Design review of a minibinder against a ChrR-like cupin

The site on this ChrR-like cupin domain-containing protein from Bdelloidea mixes nonpolar side chains with charged groups and loop backbone. A binder has to cover the greasy surface while giving partners to the polar groups it takes out of water. All structures here are models, and every effect on binding is predicted from them, not measured.

Target sequence: MKPYDRTSSHFIKQQQSFSQLQNTMDDDSMENREFYQPDLPPFPLNDSKTISITKLSPQTSIQTWPPGFQTGNDVITHTYHEEVYILDGSITDLSLGQTFGKGYHAWRNPQMEHGPYQADDELGCQMIVIIRHEKK

Starting 90-residue minibinder: MIMTFEEILEELKKRNPDAEIELEKEGDNWILFTATVNGDEFYFLMQDEGNGRALLRLREVGDPDPLLSVFIPQKNLLKVVQMAIDILKE

Here is the predicted structure of the unmutated complex.
């Protein structure tokens, strides 16, 4: 009785349904916008047990992970392209046993296995994330 | 035609008695609620972005990667949230 297995055919079909809903429903049009400072959560994000995501544009968000936040225990995959650039703090890839901090960049093609991750115990991690869905 | 986030939440509870829908947090322009579907718990964020648009974000608790993150007209918000819940039920 555990239908939410990230490697299962059910999970993959569910991801595909959400990717289709995303592509169909997202109003990704943007007006021109001058430089501005987005309203980001405090860093470190000490009063939260969950991540904060600040969407800047249709493809780009800033994620703020609270101190010690750990993803689930499973290796992560997803159907979209993803880029990550770490702005502050760090994450540890628990499969690699390696910690990445400010200035590190990752490029992930769809279905790349990665993580799981744990954010720094004192700072957490703040990163810019760029997600590109396949276009129809 | 324009429902508040509170009205949307109450309508979702009515439509989905088989999902445990609970308000988690709210701020000035947003509501975060959970839905438990088939034993799995999901965060739904509805956030007013101005200009008649809302951000809808869905992710499983413990997963940093959203299943859905869209800007949509607020008049369509209930429909799209229900579509997302229906996908989770399958």
């Amino acid at each position: 009785m555990k239908p939410y297995d990230r490697t299962s055919s059910h999970f993959i079909k569910q991801q595909q349904s959400f990717s289709q809903l995303q592509n169909t429903m997202d109003d990704d049009s943007m007006e021109n916008r001058e430089f501005y400072q987005p309203d980001l959560p405090p860093f470190p994000l000490n009063d939260s047990k969950t991540i904060s995501i600040t969407k800047l544009s249709p493809q780009t968000s800033i994620q703020t992970w609270p101190p010690g936040f750990q993803t689930g225990n499973d290796v992560i995959t997803h159907t979209y392209h993803e880029e990550v650039y770490i702005l502050d703090g760090s994450i540890t890839d628990l499969s690699l046993g390696q910690t990445f901090g400010k200035g590190y960049h990752a490029w992930r093609n769809p279905q790349m296995e990665h993580g799981p991750y744990q954010a720094d115990d004192e700072l957490g991690c703040q990163m810019i994330v760029i997600i590109r869905h396949e276009k129809k | 035609m324009i429902m508040t986030f509170e009205e949307i939440l109450e309508e979702l509870k009515k439509r989905n008695p088989d999902a445990e829908i609970e308000l988690e947090k709210e701020g000035d322009n947003w509501i975060l609620f959970t839905a438990t579907v088939n034993g799995d718990e999901f965060y739904f964020l509805m956030q007013d972005e101005g200009n008649g648009r809302a951000l809808l974000r869905l992710r499983e608790v413990g997963d940093p990667d959203p299943l859905l993150s869209v800007f949509i007209p607020q008049k369509n918000l209930l429909k799209v949230v229900q579509m997302a819940i229906d996908i989770l039920k399958e």

Each mutant is made from the current lead, initially the starting design. Residues belong to the binder unless identified as the target's.

1. Ile8→Val and Met83→Lys alter the two helices, and Pro64→Ile and Asp65→Met alter a loop. The starting design has no reliable placement on the target, so its contacts are unknown. Predicted affinity decreases, and the mutations are dropped. The mutant's placement is also uncertain, leaving the loss unexplained.

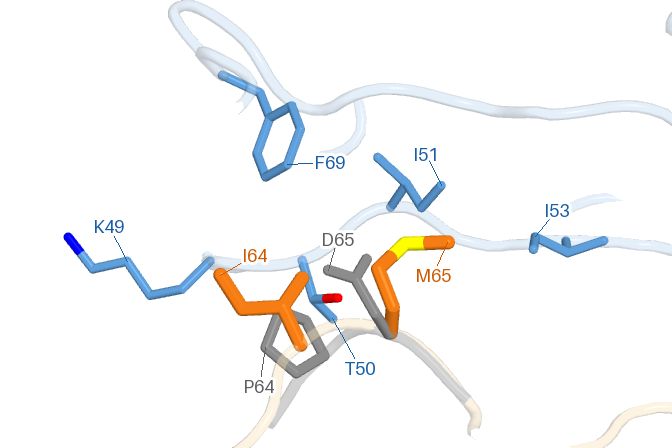
Pro64→Ile and Asp65→Met, with the old binder overlaid on the new pose, old side chains gray, new ones orange, and target Lys49, Thr50, Ile51, Ile53 and Phe69 blue. Only one of the repeated predictions is pictured each time, with dashes for its possible hydrogen bonds; the description keeps to bonds found in a majority of the models.

2. Ala84→Ser adds a hydroxyl in helix 2, at a position with no known partner. Predicted affinity is essentially unchanged, so the starting design stays. Ser84 rests against target Phe18, which suggests that a small polar group is tolerated beside this ring.

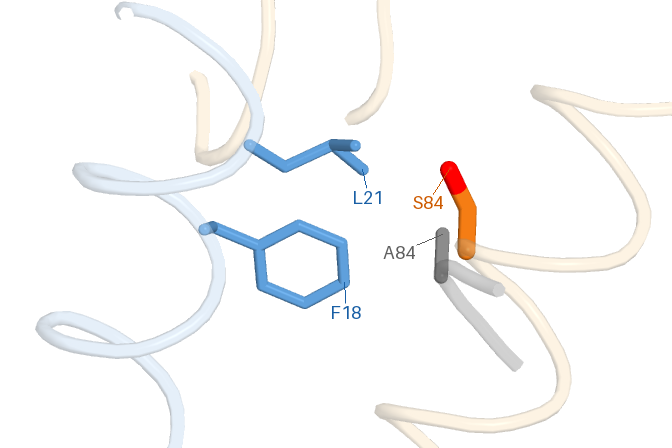
Ala84→Ser beside target Phe18 and Leu21.

3. Phe42→Glu and Tyr43→Leu in strand 3 come with Asp63→Glu in a loop and Phe71→Arg in strand 5, all without established contacts. The set is predicted to destabilize the complex and is discarded. No dependable binding mode emerges, though removing three aromatic rings may cost packing.

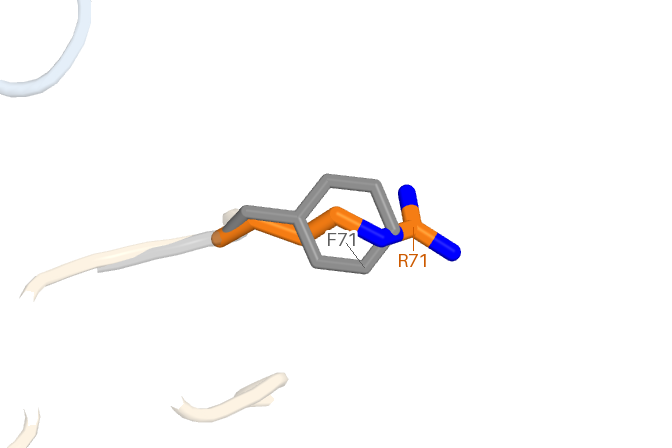
Phe71→Arg, with the old binder overlaid on the new pose and no target residue near enough to draw.

4. Arg57→Leu and Ser69→Asn change strands 4 and 5, while Met83→Tyr and Ala84→Trp put rings on helix 2. Prior contacts are again unknown. Predicted affinity decreases, and nothing is kept. Crowding by the rings is conceivable, but the model is too uncertain to show it.

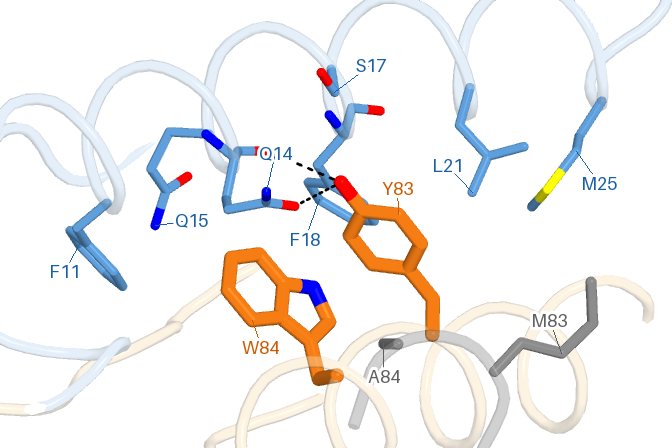
Met83→Tyr and Ala84→Trp near target Phe11, Gln14, Phe18, Leu21 and Met25.

5. Val70→Glu and Phe71→Leu in strand 5 join Ile87→Met and Leu88→Ala in helix 2, none with a defined partner. Together they are predicted to destabilize the complex and are set aside. Placement remains unresolved, so lost hydrophobic surface is only a possible cause.

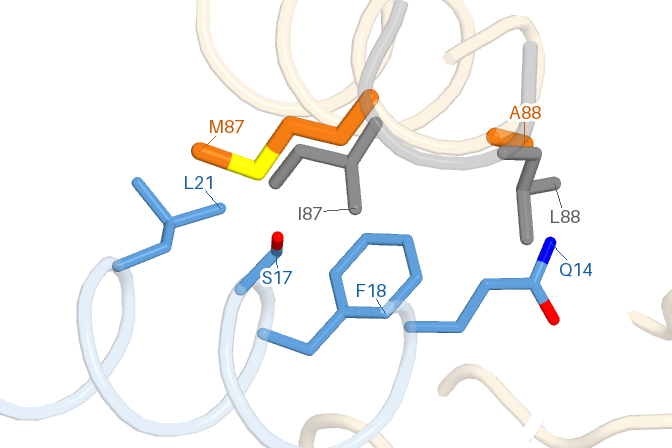
Ile87→Met and Leu88→Ala with target Gln14, Ser17, Phe18 and Leu21.

6. Asp40→His replaces a strand 3 carboxylate whose contacts are unknown. Predicted affinity increases, and this mutant becomes the current lead. His40 lies against target Tyr4, where a largely neutral ring plausibly makes a better neighbor than a strongly hydrated negative charge.

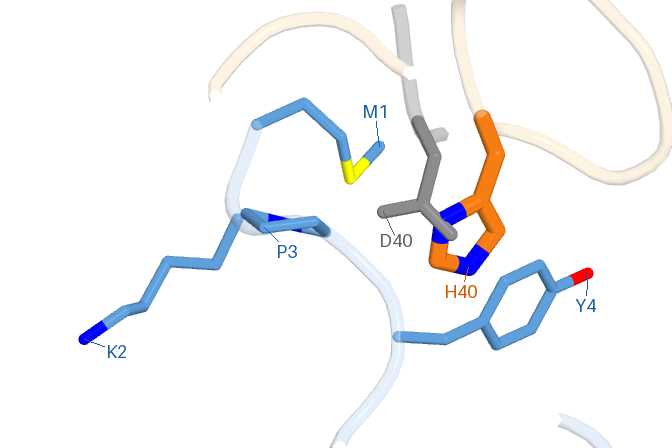
Asp40→His beside target Met1, Lys2, Pro3 and Tyr4.

7. Thr36→Val swaps a hydroxyl for a methyl at a strand 2 position with no consistent target contact. Predicted affinity holds about level, and threonine stays. Valine finds no regular partner either, probably explaining the indifference.

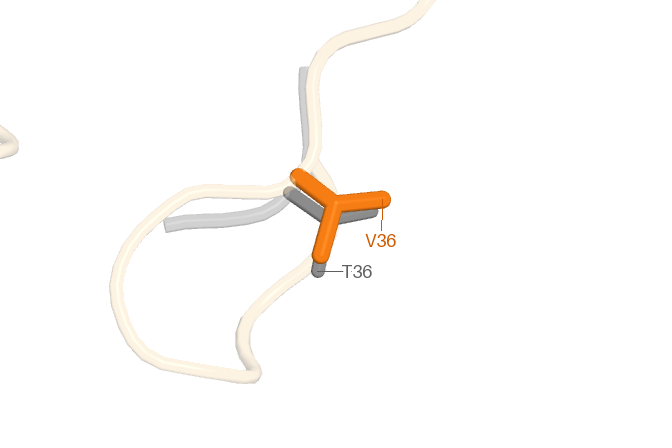
Thr36→Val, with no target residue within drawing range.

8. His40→Lys, Leu58→Phe, Asp65→Ile and Phe71→Trp span three strands and a loop. His40 touches target Tyr4, Leu58 meets target Phe18, and Asp65 forms a salt bridge with target Arg6. Phe71 hydrogen-bonds through its backbone to target Asp26 and Asp27 and sits against target Lys55, Ser57 and Pro58. Predicted affinity decreases sharply, and the current lead stands. The binder loses its defined placement, perhaps through the missing ion pair or the bulkier rings, but no single mutation can be blamed.

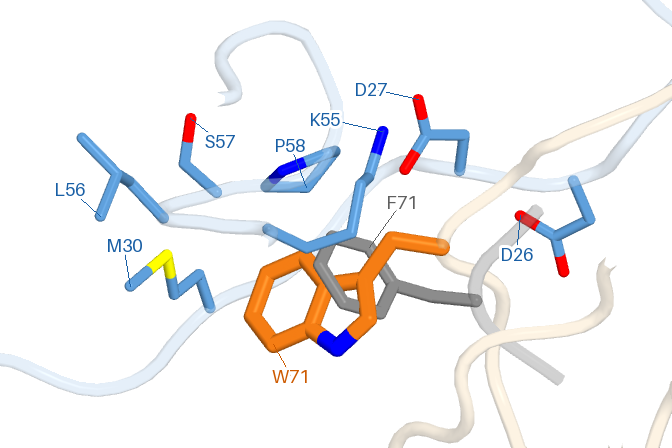
Phe71→Trp among target Asp26, Asp27, Met30, Lys55 and Pro58.

9. Pro73→Lys changes a strand 5 residue that only grazes target Asp27. It is predicted to destabilize the complex severely and is rejected. The mutant cannot be placed reliably. So faint a contact does not explain the loss; proline's backbone restraint may be what matters.

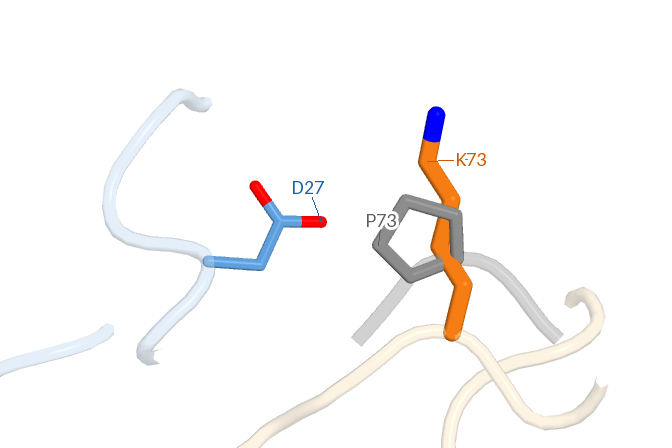
Pro73→Lys near target Asp27.

10. Leu45→Ser, Arg59→Ser, Asp65→His and Ser69→Asp alter the sheet and a loop. Leu45 covers target Pro41 and Phe43, and Arg59 hydrogen-bonds to the backbone of target Phe43 and Pro44. Asp65 pairs with target Arg6, while Ser69's backbone bonds to target Gln22 and Lys55. A large decrease in predicted affinity rules the set out. No clear interface survives, possibly because packing and polar anchors go together.

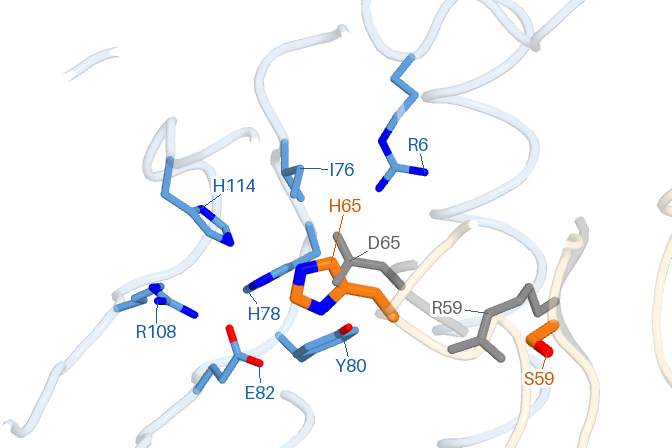
Asp65→His and Arg59→Ser with target residues including Arg6, Ile76, His78 and Tyr80.

11. Gly39→Ile and Pro66→Phe enlarge loop residues, alongside His40→Tyr and Met83→Val. Gly39 brushes target Met1, Pro66 skims target Phe43 and Ile53, His40 meets target Tyr4, and Met83 covers target Leu21 and Met25. The combination is predicted to destabilize the complex strongly and is dropped. New contacts cannot be assigned, although replacing both glycine and proline could distort the loops.

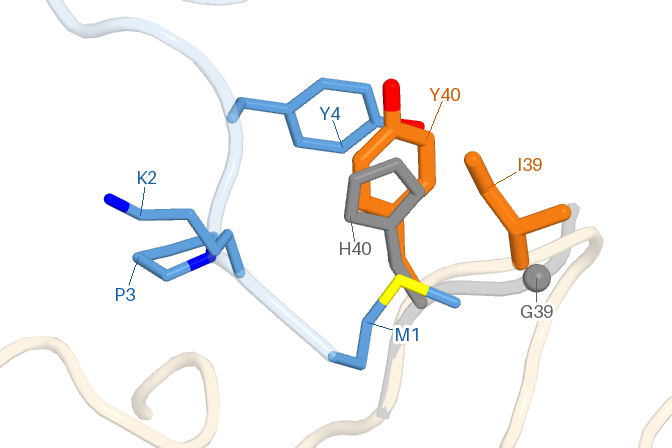
His40→Tyr and Gly39→Ile, overlaid on the earlier design's pose, with target Met1 through Tyr4.

12. Leu45→Gln puts an amide in strand 3, where leucine contacts target Pro41 and Phe43. Predicted affinity is about the same, so leucine remains. Gln45 still touches target Phe43 and hydrogen-bonds to the backbone of target Pro42. Leu32 and Pro66 gain packing, but Arg53 loses its salt bridge to target Asp27 and Arg57 leaves target Ile53. Gains and losses appear to cancel.

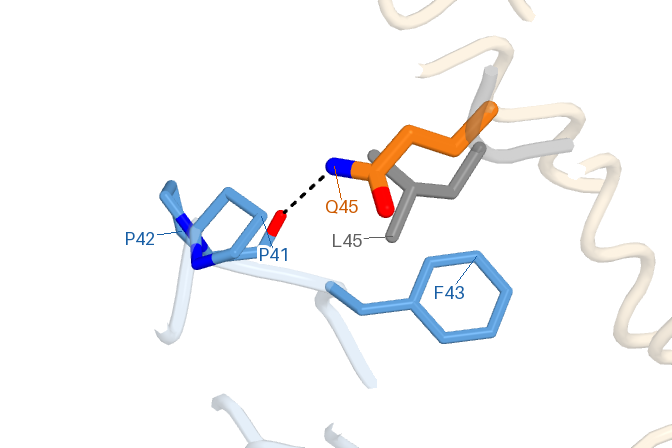
Leu45→Gln beside target Pro41, Pro42 and Phe43.

13. Gln47→Leu in strand 3 accompanies Gly62→Ala in a loop, Leu67→Ala in strand 5 and Ala84→Gly. Gln47 touches target Pro41, Gly62 shares a backbone hydrogen bond with target Leu45, and the other two contact target Phe18. Predicted affinity decreases, and the current lead is retained. Leu47 has no stable partner, Ala67 still reaches target Phe18, and Gly84 scarcely does. Ala62 bonds instead to target Gly72, Pro64 meets target Trp65, and Trp30 and Leu32 leave target Pro41, Pro42 and Pro44. The interface seems to shift at the expense of sheet packing.

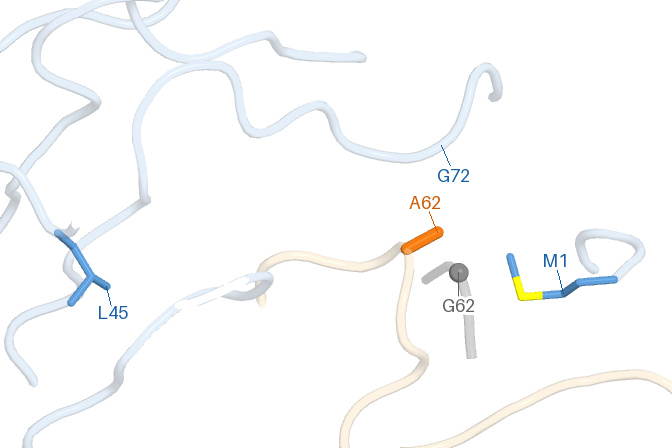
Gly62→Ala with target Met1, Leu45 and Gly72.

14. Gly39→Phe, Arg59→Leu, Val70→Asn and Met83→Phe come together. Gly39 lightly touches target Met1, Arg59 bonds to the backbone of target Phe43 and Pro44, Val70 contacts target Gln22 and Asp26, and Met83 meets target Leu21 and Met25. Predicted affinity decreases greatly, and none is kept. The binding mode becomes uncertain. Leucine's side chain cannot donate arginine's hydrogen bonds, which may contribute.

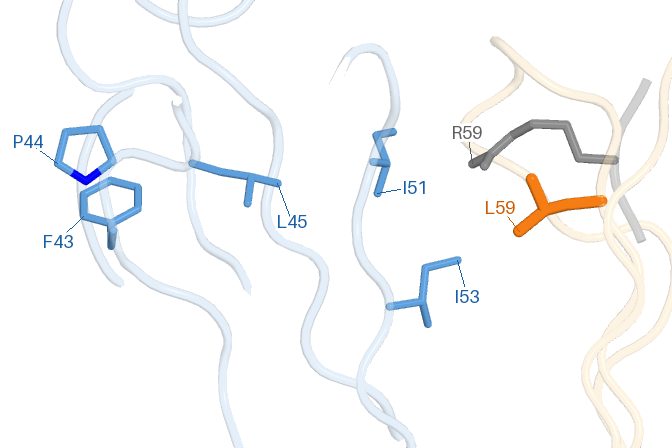
Arg59→Leu with target Phe43, Pro44, Leu45, Ile51 and Ile53.

15. Arg59→Ala shortens a strand 4 side chain that, besides those backbone bonds, lies along target Phe43, Leu45 and Ile51. This is predicted to destabilize the complex, so arginine stays. The mutant has no trustworthy placement. The single mutation isolates Arg59's value, which probably comes from both its hydrogen-bonding tip and its nonpolar stem.

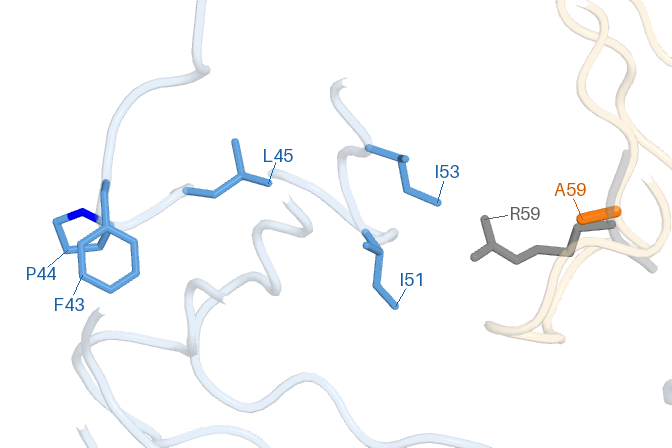
Arg59→Ala with target Phe43, Pro44, Leu45, Ile51 and Ile53.

16. Glu60→Lys in strand 4 joins Leu68→Tyr and Ser69→Met in strand 5 and the terminal Glu90→Val. Glu60 contacts target Pro3 and bonds to the backbone of target Tyr4, while Leu68 nestles among target Phe18, Leu21 and Gln22. Ser69's backbone bonds to target Gln22 and Lys55, and Glu90 just reaches target His10 and Ser17. Predicted affinity decreases steeply, and the set is discarded. With new contacts unresolved, charge reversal and crowding against the target helix are both plausible causes.

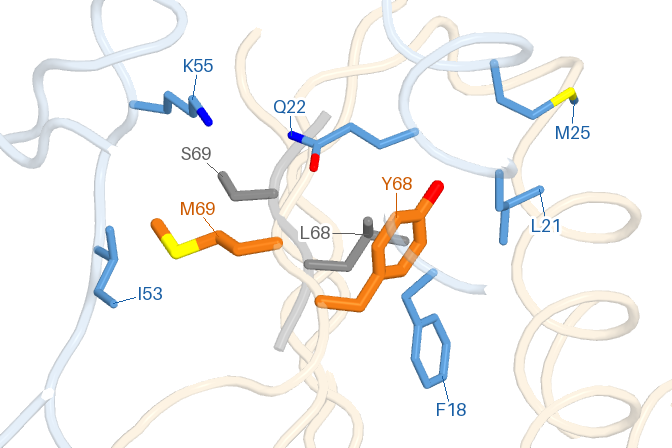
Leu68→Tyr and Ser69→Met near target Phe18, Leu21, Gln22, Met25, Ile53 and Lys55.

17. Leu55→Val in strand 4 comes with Pro64→Ile, Asp65→Asn and Ala84→Ser. Leu55 touches target Lys55, Pro64 meets target Leu45 and Thr71, Asp65 pairs with target Arg6, and Ala84 contacts target Phe18. Predicted affinity increases greatly, and all four enter the current lead. Val55 and Ser84 keep the same partners, while Ile64 adds target Phe69 and Ile76. Asn65 trades the salt bridge for a hydrogen bond to the backbone of target Thr77. Elsewhere, Gln47 gains hydrogen bonds to target Asp39 and Thr54, and Arg53 to target Ser29. A better loop fit is a reasonable inference, but no mutation earns individual credit, and Ile64 also appears in the unfavorable mutant 1.

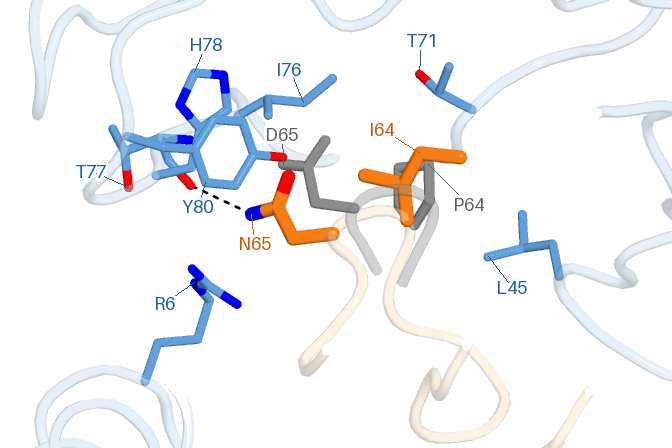
Pro64→Ile and Asp65→Asn with target Arg6, Leu45, Thr71, Ile76, Thr77, His78 and Tyr80.

18. Glu49→Phe replaces a strand 3 acid in marginal contact with target Arg33, Thr54 and Lys55. It is predicted to destabilize the complex severely and is not kept. Phe49 presses against target Met30, Arg33, Lys55 and Leu56, but Trp30 and Leu32 lose their hold on the target prolines. The ring may tilt the sheet away, and removing an acid near basic residues could add to the cost.

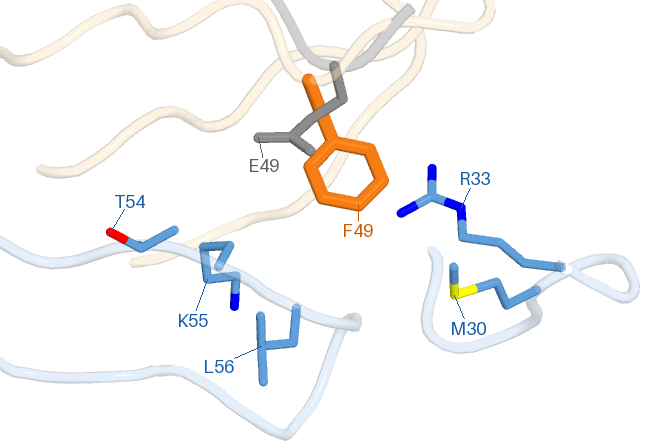
Glu49→Phe among target Met30, Arg33, Thr54, Lys55 and Leu56.

The best design overall is mutant 17, carrying Asp40→His, Leu55→Val, Pro64→Ile, Asp65→Asn and Ala84→Ser. Its interface is modeled with confidence, and its predicted affinity is far above the starting design's.

Final sequence: MIMTFEEILEELKKRNPDAEIELEKEGDNWILFTATVNGHEFYFLMQDEGNGRAVLRLREVGDINPLLSVFIPQKNLLKVVQMSIDILKE

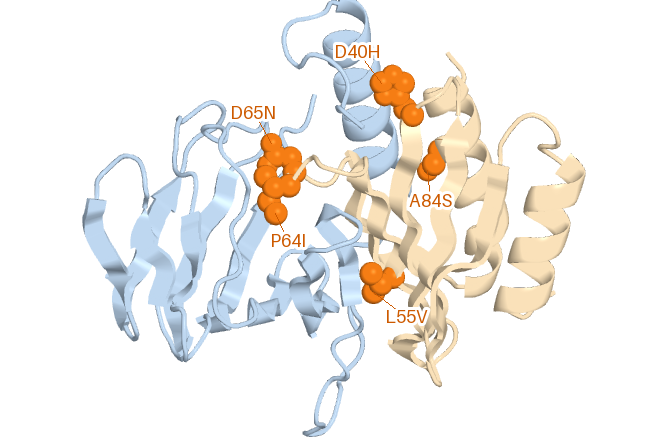
The final complex, with the target pale blue, the binder pale orange and side chains that differ from the start as orange spheres.

The predictions favor nonpolar cover for target Phe18, Leu21 and Met25, supplied by residues including Leu58, Leu67, Leu68, Met83 and Ile87, with either alanine or serine accepted at position 84. Along the target's Pro41 to Leu45 stretch, they favor packing from Trp30 and Leu32, a backbone bond from Gly62 and a long hydrogen-bond donor at position 59. Histidine suits position 40 beside target Tyr4, and the backbones of Ser69 and Phe71 tie strand 5 to the target. Hydrophobic Ile64 and the neutral amide of Asn65 are favored as part of a group.

The clearest changes to avoid, each predicted to weaken binding on its own, are cutting Arg59 back to alanine, replacing Pro73 with lysine and putting phenylalanine at position 49. In these models, extra packing at one spot is a poor bargain when the sheet loses its grip on the target prolines.